The target is an IclR family transcriptional regulator domain-containing protein from Actinomycetes, possibly a single domain of it: PQTLVTDVGVRLPAHLTATGRAILAHLSRPHVRALFPGPAAFPMRTDRGPAGPAQLRQLLRAETERGWAVEDGYVTAGFATVADAVFDHGGHPIAAVGVTLRHHCPDDAIECGQTWPQLAGRVKVTAAALTAALHGRRGGS

The starting binder is a nanobody: EVQLVESGGGLVQAGESLRLSCAASGSIISAESVGWYRQPPGKQREGVAAIVNGITIKYAESVKGRFAISKANAKNTVYLQMNSLRPEDTAVYYCKVQKGDDNYWGQGTQVTVSS

Predicted complex (target, then binder):
Amino acid sequence: PQTLVTDVGVRLPAHLTATGRAILAHLSRPHVRALFPGPAAFPMRTDRGPAGPAQLRQLLRAETERGWAVEDGYVTAGFATVADAVFDHGGHPIAAVGVTLRHHCPDDAIECGQTWPQLAGRVKVTAAALTAALHGRRGGS
Amino acid sequence: EVQLVESGGGLVQAGESLRLSCAASGSIISAESVGWYRQPPGKQREGVAAIVNGITIKYAESVKGRFAISKANAKNTVYLQMNSLRPEDTAVYYCKVQKGDDNYWGQGTQVTVSS
């Protein structure tokens, strides 16, 4: 059977997942560089996703500006995830909340970009509630 | 409210190259897509190339291998390198940026390829 995001015990590469990048976007650049020092640290699962340090940096900058992370077919074709981070008292990202949905881009479409801002709004409310329950604060301030 | 201004169009001979630029008035780093469309004489506007969710690049079949899209986020600029141009590439080329629910279009730049 197809491994889905709900399958306990499946390890997913942090650079490919929305939940992983929601956390990475709030880590220092040297920390991210230490985790992903070169091309060998970028195993791919599909023909989509960041395959090297430059592409990862571009996604993290976009996700920091947008305020949530998105992956679309990076882990499993036909599935996308939006995610946002949860923070502890010290402002460190310690978890992420994500929602996975079916999304299929037609092979002949040159544009199929979505970031699902309404769904992300719900995810962000949940992430903020968890941060508050932990007496945490969003980092970077 | 992103304003887009294309430049780099002109008249060239078949087989030559052109580089189009699209300057955006605001940040494009988080845009859902940035891309190029073209409208050939007497035809409907058609997609040429796009960068989707920051890193996924798509091309129309007719331009694969000849055209290359890129962006420079620090300059808020999208580029289209067009190599091995053919008369059928003659069109008005438009830049498009999707940001949130909004789609922004430039006014277009003419590319004419003579045989």

The nanobody sits against a target helix bearing Gln55, Leu59, Ala62 and Glu65, and reaches target loops around Pro50 and Glu111. Residues are numbered sequentially along each chain, without an antibody numbering scheme. All structures and binding changes here come from computation, not experiment.

## Round 1: p.Ile55Thr

What happens when threonine replaces the binder's Ile55, a CDR2 residue resting against the target's Gly49, Pro50, Gln55 and Leu59?

Predicted affinity is lower, so isoleucine stays. Thr55 touches only Gln55, and the binder's Lys99 loses its salt bridge to target Glu65. A smaller, more polar side chain probably cannot fill this largely nonpolar space between loop and helix.

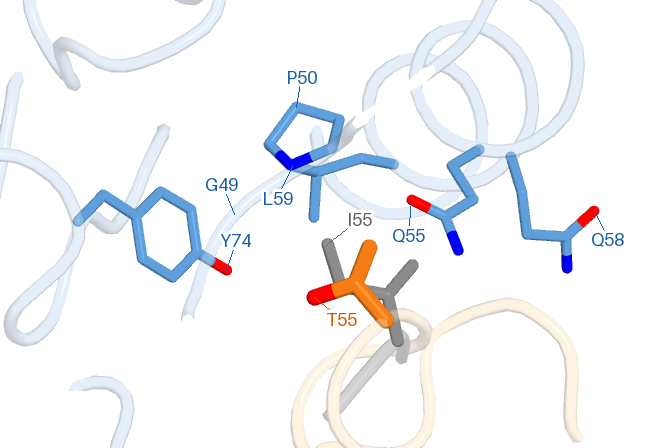
The p.Ile55Thr site near Pro50, Gln55 and Leu59, with the old side chain gray, the new one orange and target residues blue. Dashes in these pictures mark polar contacts in a single prediction; the discussion ignores those that don't recur across predictions.

## Round 2: p.Ser30His

In CDR1, Ser30 touches target Ala62 and hydrogen-bonds to Glu65. How does histidine fare here?

It is predicted to destabilize the complex and is dropped. His30 still meets Glu65, but without the hydrogen bond or the Ala62 contact. The binder's Ser27 and Lys99 also lose their bonds to Glu65. The bulky ring seems to unsettle this cluster, at a cost that gains elsewhere, including a salt bridge from binder Glu32 to target Arg66, do not cover.

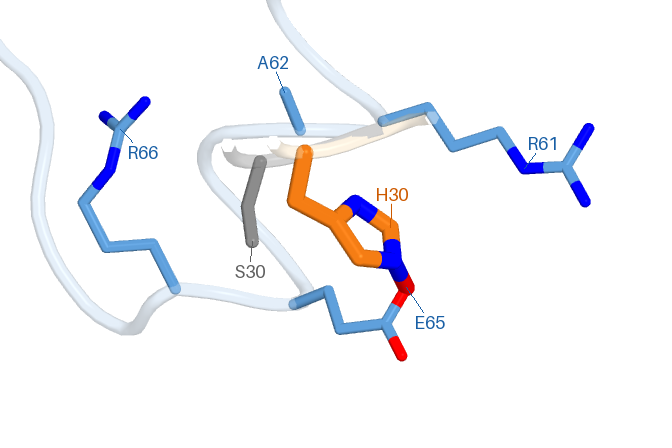
The p.Ser30His mutation beside target Ala62, Glu65 and Arg66.

## Round 3: p.Glu32Ser

Does it matter if serine replaces CDR1's Glu32, which lies against target Gln114 and hydrogen-bonds to Thr115?

The mutation is predicted to be neutral, and Glu32 remains. Serine gives up those contacts and bonds to the backbone of target Gly113, plausibly an even trade.

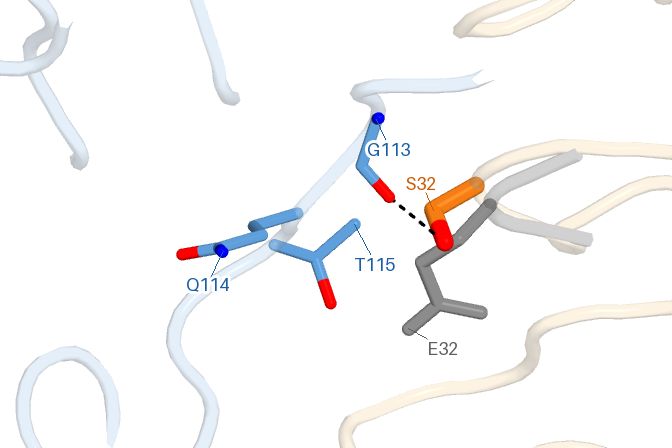
The p.Glu32Ser mutation with target Gly113, Gln114 and Thr115.

## Round 4: p.Asp101Gly

Asp101, in CDR3, has no lasting contact with the target. What does glycine do in its place?

It is predicted to be beneficial and joins the best design so far. Gly101 has no steady partner either, so the contacts do not explain the gain. Removing a negative charge or freeing the loop's backbone might contribute.

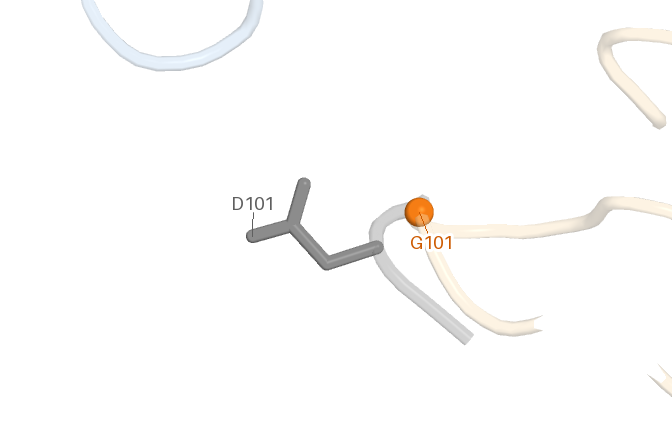
The p.Asp101Gly mutation, with no target residue near enough to draw.

## Round 5: p.Ser30Gly

What if the binder's Ser30, nestled against target Ala62 and Glu65, becomes glycine?

Predicted affinity falls, and serine is retained. Gly30 hydrogen-bonds to Glu65 through its backbone, but serine's close packing is gone. Taken with histidine, this suggests that the spot suits a small side chain better than a large one or none.

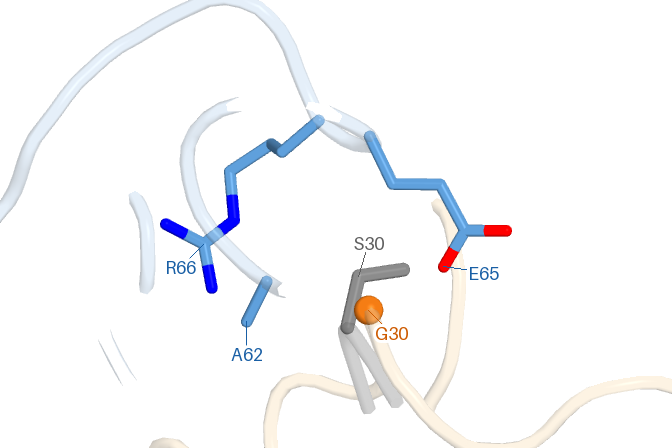
The p.Ser30Gly mutation facing target Ala62, Glu65 and Arg66.

## Round 6: p.Ile55Leu

The binder's Ile55 now contacts target Gly49, Pro50, Gln55, Gln58, Leu59 and Tyr74. How does its isomer leucine compare?

The swap is predicted to be deleterious and is set aside. Leu55 keeps the other contacts but misses Gln58 and Tyr74. Leucine is similarly hydrophobic but branches farther from the backbone, so shape is the likely difference.

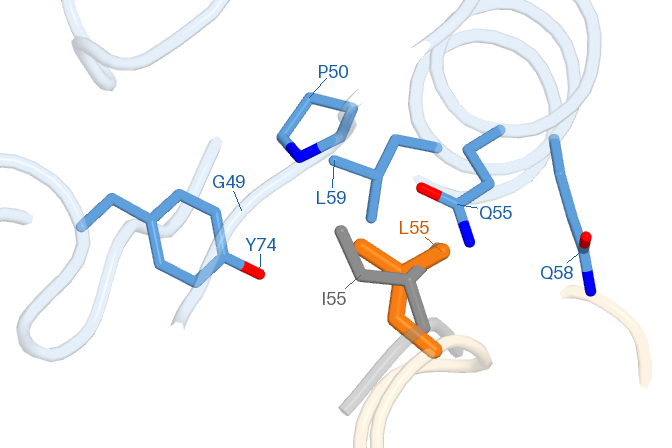
The p.Ile55Leu mutation among target Pro50, Gln58, Leu59 and Tyr74.

## Round 7: p.Lys99Met

Lys99, in CDR3, forms a salt bridge with target Glu65. What comes of exchanging it for methionine?

The complex is predicted to be less stable, so lysine stays. Met99 finds no steady contact, and binder Ser30 slips away from target Ala62. Methionine has much of lysine's reach, which points to the positive charge as the useful feature.

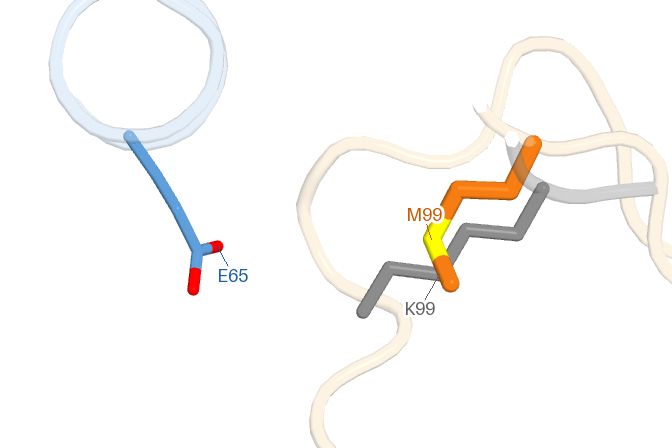
The p.Lys99Met mutation opposite target Glu65.

## Round 8: p.Tyr59Phe

CDR2's Tyr59 only grazes target Ile110. Does removing its hydroxyl to give phenylalanine make a difference?

Predicted affinity is about the same, and tyrosine is kept. Phe59 brushes Ile110 just as lightly, suggesting that the hydroxyl adds little.

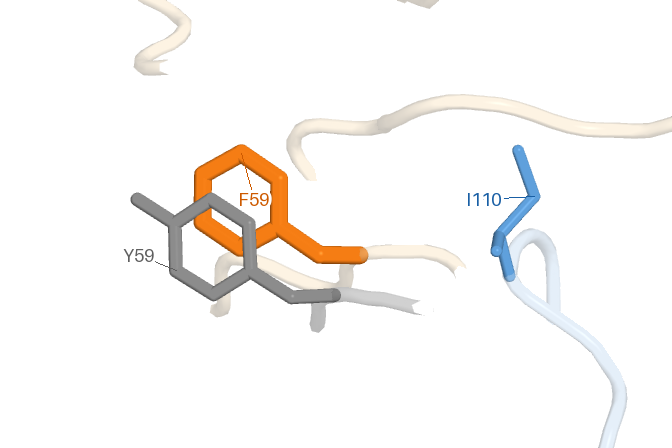
The p.Tyr59Phe mutation next to target Ile110.

## Round 9: p.Val52Tyr

What follows when Val52, a CDR2 residue leaning on target Glu111, grows into tyrosine?

This is predicted to stabilize the complex and is carried forward. Tyr52 hydrogen-bonds to the target backbone at Ile110 and Cys112 and lies against Cys112 and Gln114. The binder's Asn53 and Lys58 also gain bonds to the target backbone, while its Glu32 lets go of Gln114 and Thr115. A long ring with a polar tip probably reaches partners that valine cannot.

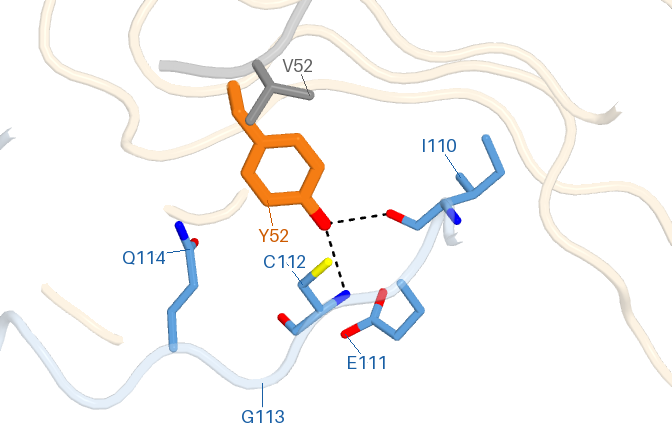
The p.Val52Tyr mutation along target residues Ile110 to Gln114.

## Round 10: p.Ile55Tyr

How does tyrosine do at binder position 55, where isoleucine currently meets target Gly49, Pro50, Gln55, Leu59 and Tyr74?

Predicted affinity is far lower, and Ile55 stays. Tyr55 hydrogen-bonds to the Gly49 backbone but loses Pro50 and Tyr74. The binder's Tyr52 also loses its bonds to the target backbone. The ring appears too large for the space, shifting CDR2's fit.

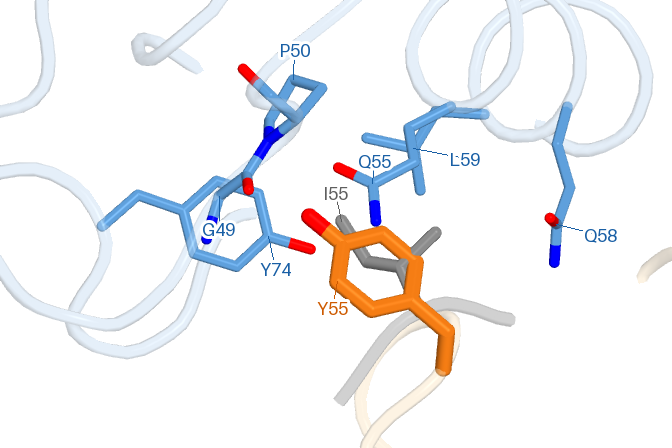
The p.Ile55Tyr mutation with target Gly49, Pro50, Leu59 and Tyr74.

## Round 11: p.Asn53Leu

CDR2's Asn53 hydrogen-bonds to target Tyr74 and the backbone of Val70. What is the effect of leucine, similar in size but nonpolar?

Predicted affinity is higher, making this the best design so far. Leu53 settles against Val70. The binder's Tyr52 trades its backbone partners for a hydrogen bond to target Asp72, and binder Ser30 regains its bond to Glu65. Burying a hydrophobic side chain may be worth more than the lost polar bonds, though the surrounding adjustments could also help.

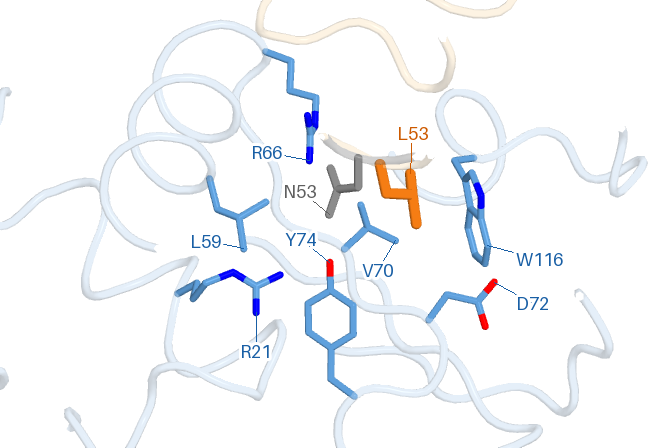
The p.Asn53Leu mutation near target Val70, Asp72 and Tyr74.

## Round 12: p.Gly54Asn

Next door in CDR2, the backbone of Gly54 hydrogen-bonds to target Gln58. What does asparagine change?

The predicted effect is neutral, so glycine remains. Asn54 loses that bond but touches target Leu59, while binder Ile55 picks up Gln58. The changes may simply cancel.

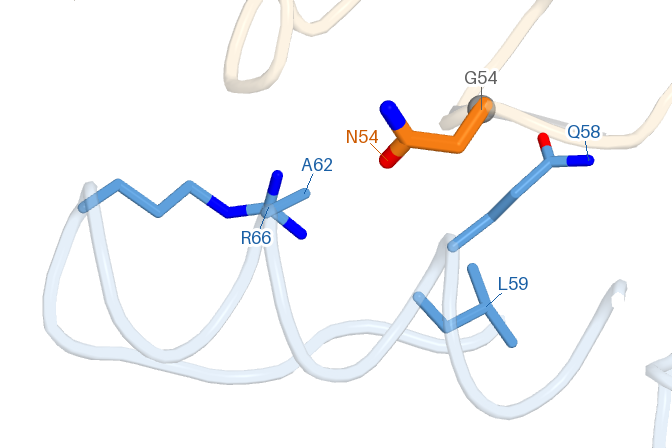
The p.Gly54Asn mutation beside target Gln58 and Leu59.

## Round 13: p.Glu32Ile

The binder's Glu32 now rests against target Trp116 and Pro117. How does hydrophobic isoleucine compare?

Predicted affinity is essentially unchanged, and the mutation is not adopted. Ile32 contacts target Trp68 and Gly113 instead. As with serine, this position seems able to find alternative partners of similar value.

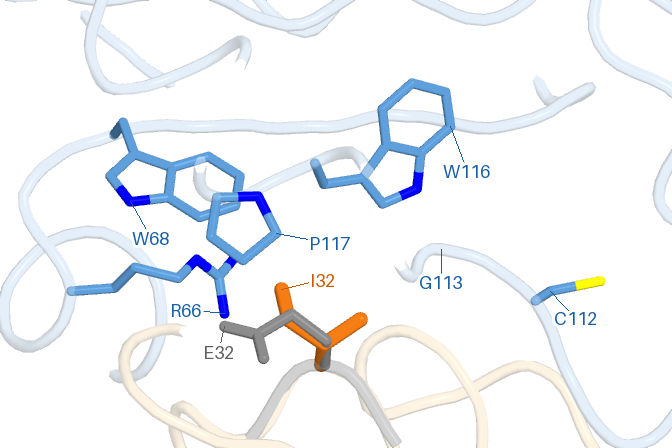
The p.Glu32Ile mutation among target Trp68, Gly113, Trp116 and Pro117.

## Round 14: p.Ile29Leu

What about leucine in place of CDR1's Ile29, which sits on target Arg61 and Ala62?

The exchange is predicted to be neutral, leaving Ile29 in place. Leu29 preserves those contacts and adds Glu65. This stretch of helix is apparently less selective about branching than the space around binder Ile55.

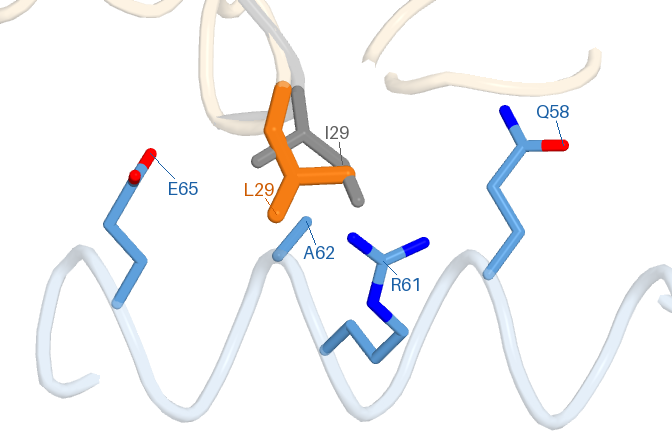
The p.Ile29Leu mutation against target Arg61, Ala62 and Glu65.

## Round 15: p.Tyr59Lys

The binder's Tyr59 now forms a backbone-to-backbone hydrogen bond with target Asp107. What does lysine bring?

Predicted stability holds about level, and tyrosine stays. The backbone bond survives, and binder Lys58 gains one to the backbone of target Cys105, but Lys59 forms no salt bridge. A contact made through the main chain probably depends little on the side chain.

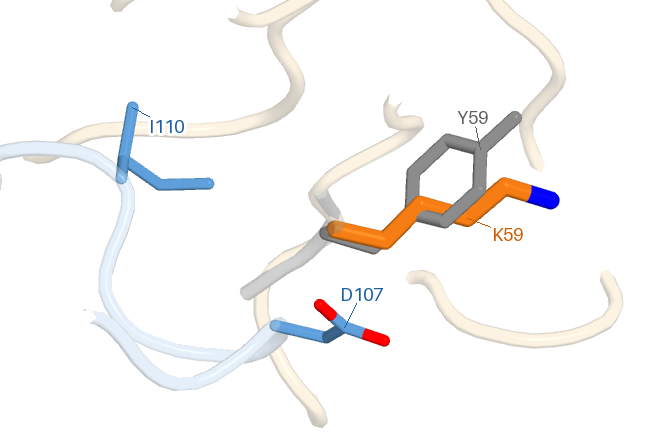
The p.Tyr59Lys mutation near target Asp107 and Ile110.

## The resulting design

The best design overall combines p.Val52Tyr, p.Asn53Leu and p.Asp101Gly, and its predicted affinity is far higher than the starting nanobody's.

Its sequence is: EVQLVESGGGLVQAGESLRLSCAASGSIISAESVGWYRQPPGKQREGVAAIYLGITIKYAESVKGRFAISKANAKNTVYLQMNSLRPEDTAVYYCKVQKGGDNYWGQGTQVTVSS

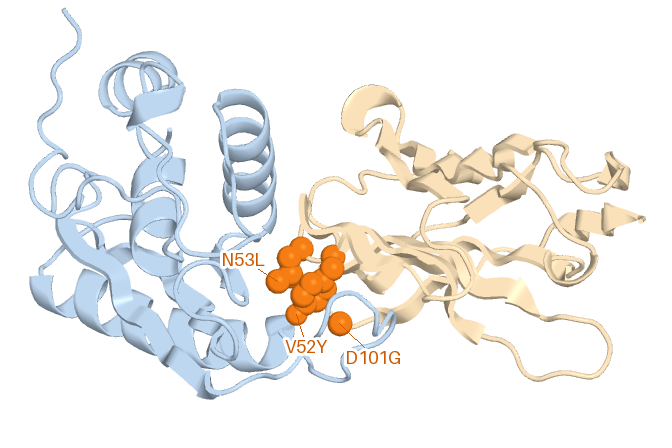
The final complex, with the target pale blue, the binder pale orange and side chains that differ from the start as orange spheres.

## What this target wants

The predictions favor an interface built around CDR2. Binder position 55 suits isoleucine, fitted among target Pro50, Leu59 and Tyr74. Position 53 prefers nonpolar leucine to asparagine against target Val70. Position 52 benefits from tyrosine's reach and hydrogen bonding, with target Asp72 and Trp116 as its partners in the confidently modelled final interface.

The target's acidic residues call for polar and positive partners. Glu65 is held by the binder's Ser27, a compact Ser30 and a charged Lys99. Glu111 pairs with binder Tyr37 and Lys96, although neither is tested by mutation. Away from direct contact, glycine is favored over aspartate at binder position 101, while positions 29, 32, 54 and 59 tolerate the substitutions tried.

The predictions argue against removing the charge at binder position 99, enlarging or deleting the side chain at 30, and shrinking or reshaping Ile55, above all into a bulky ring like tyrosine's.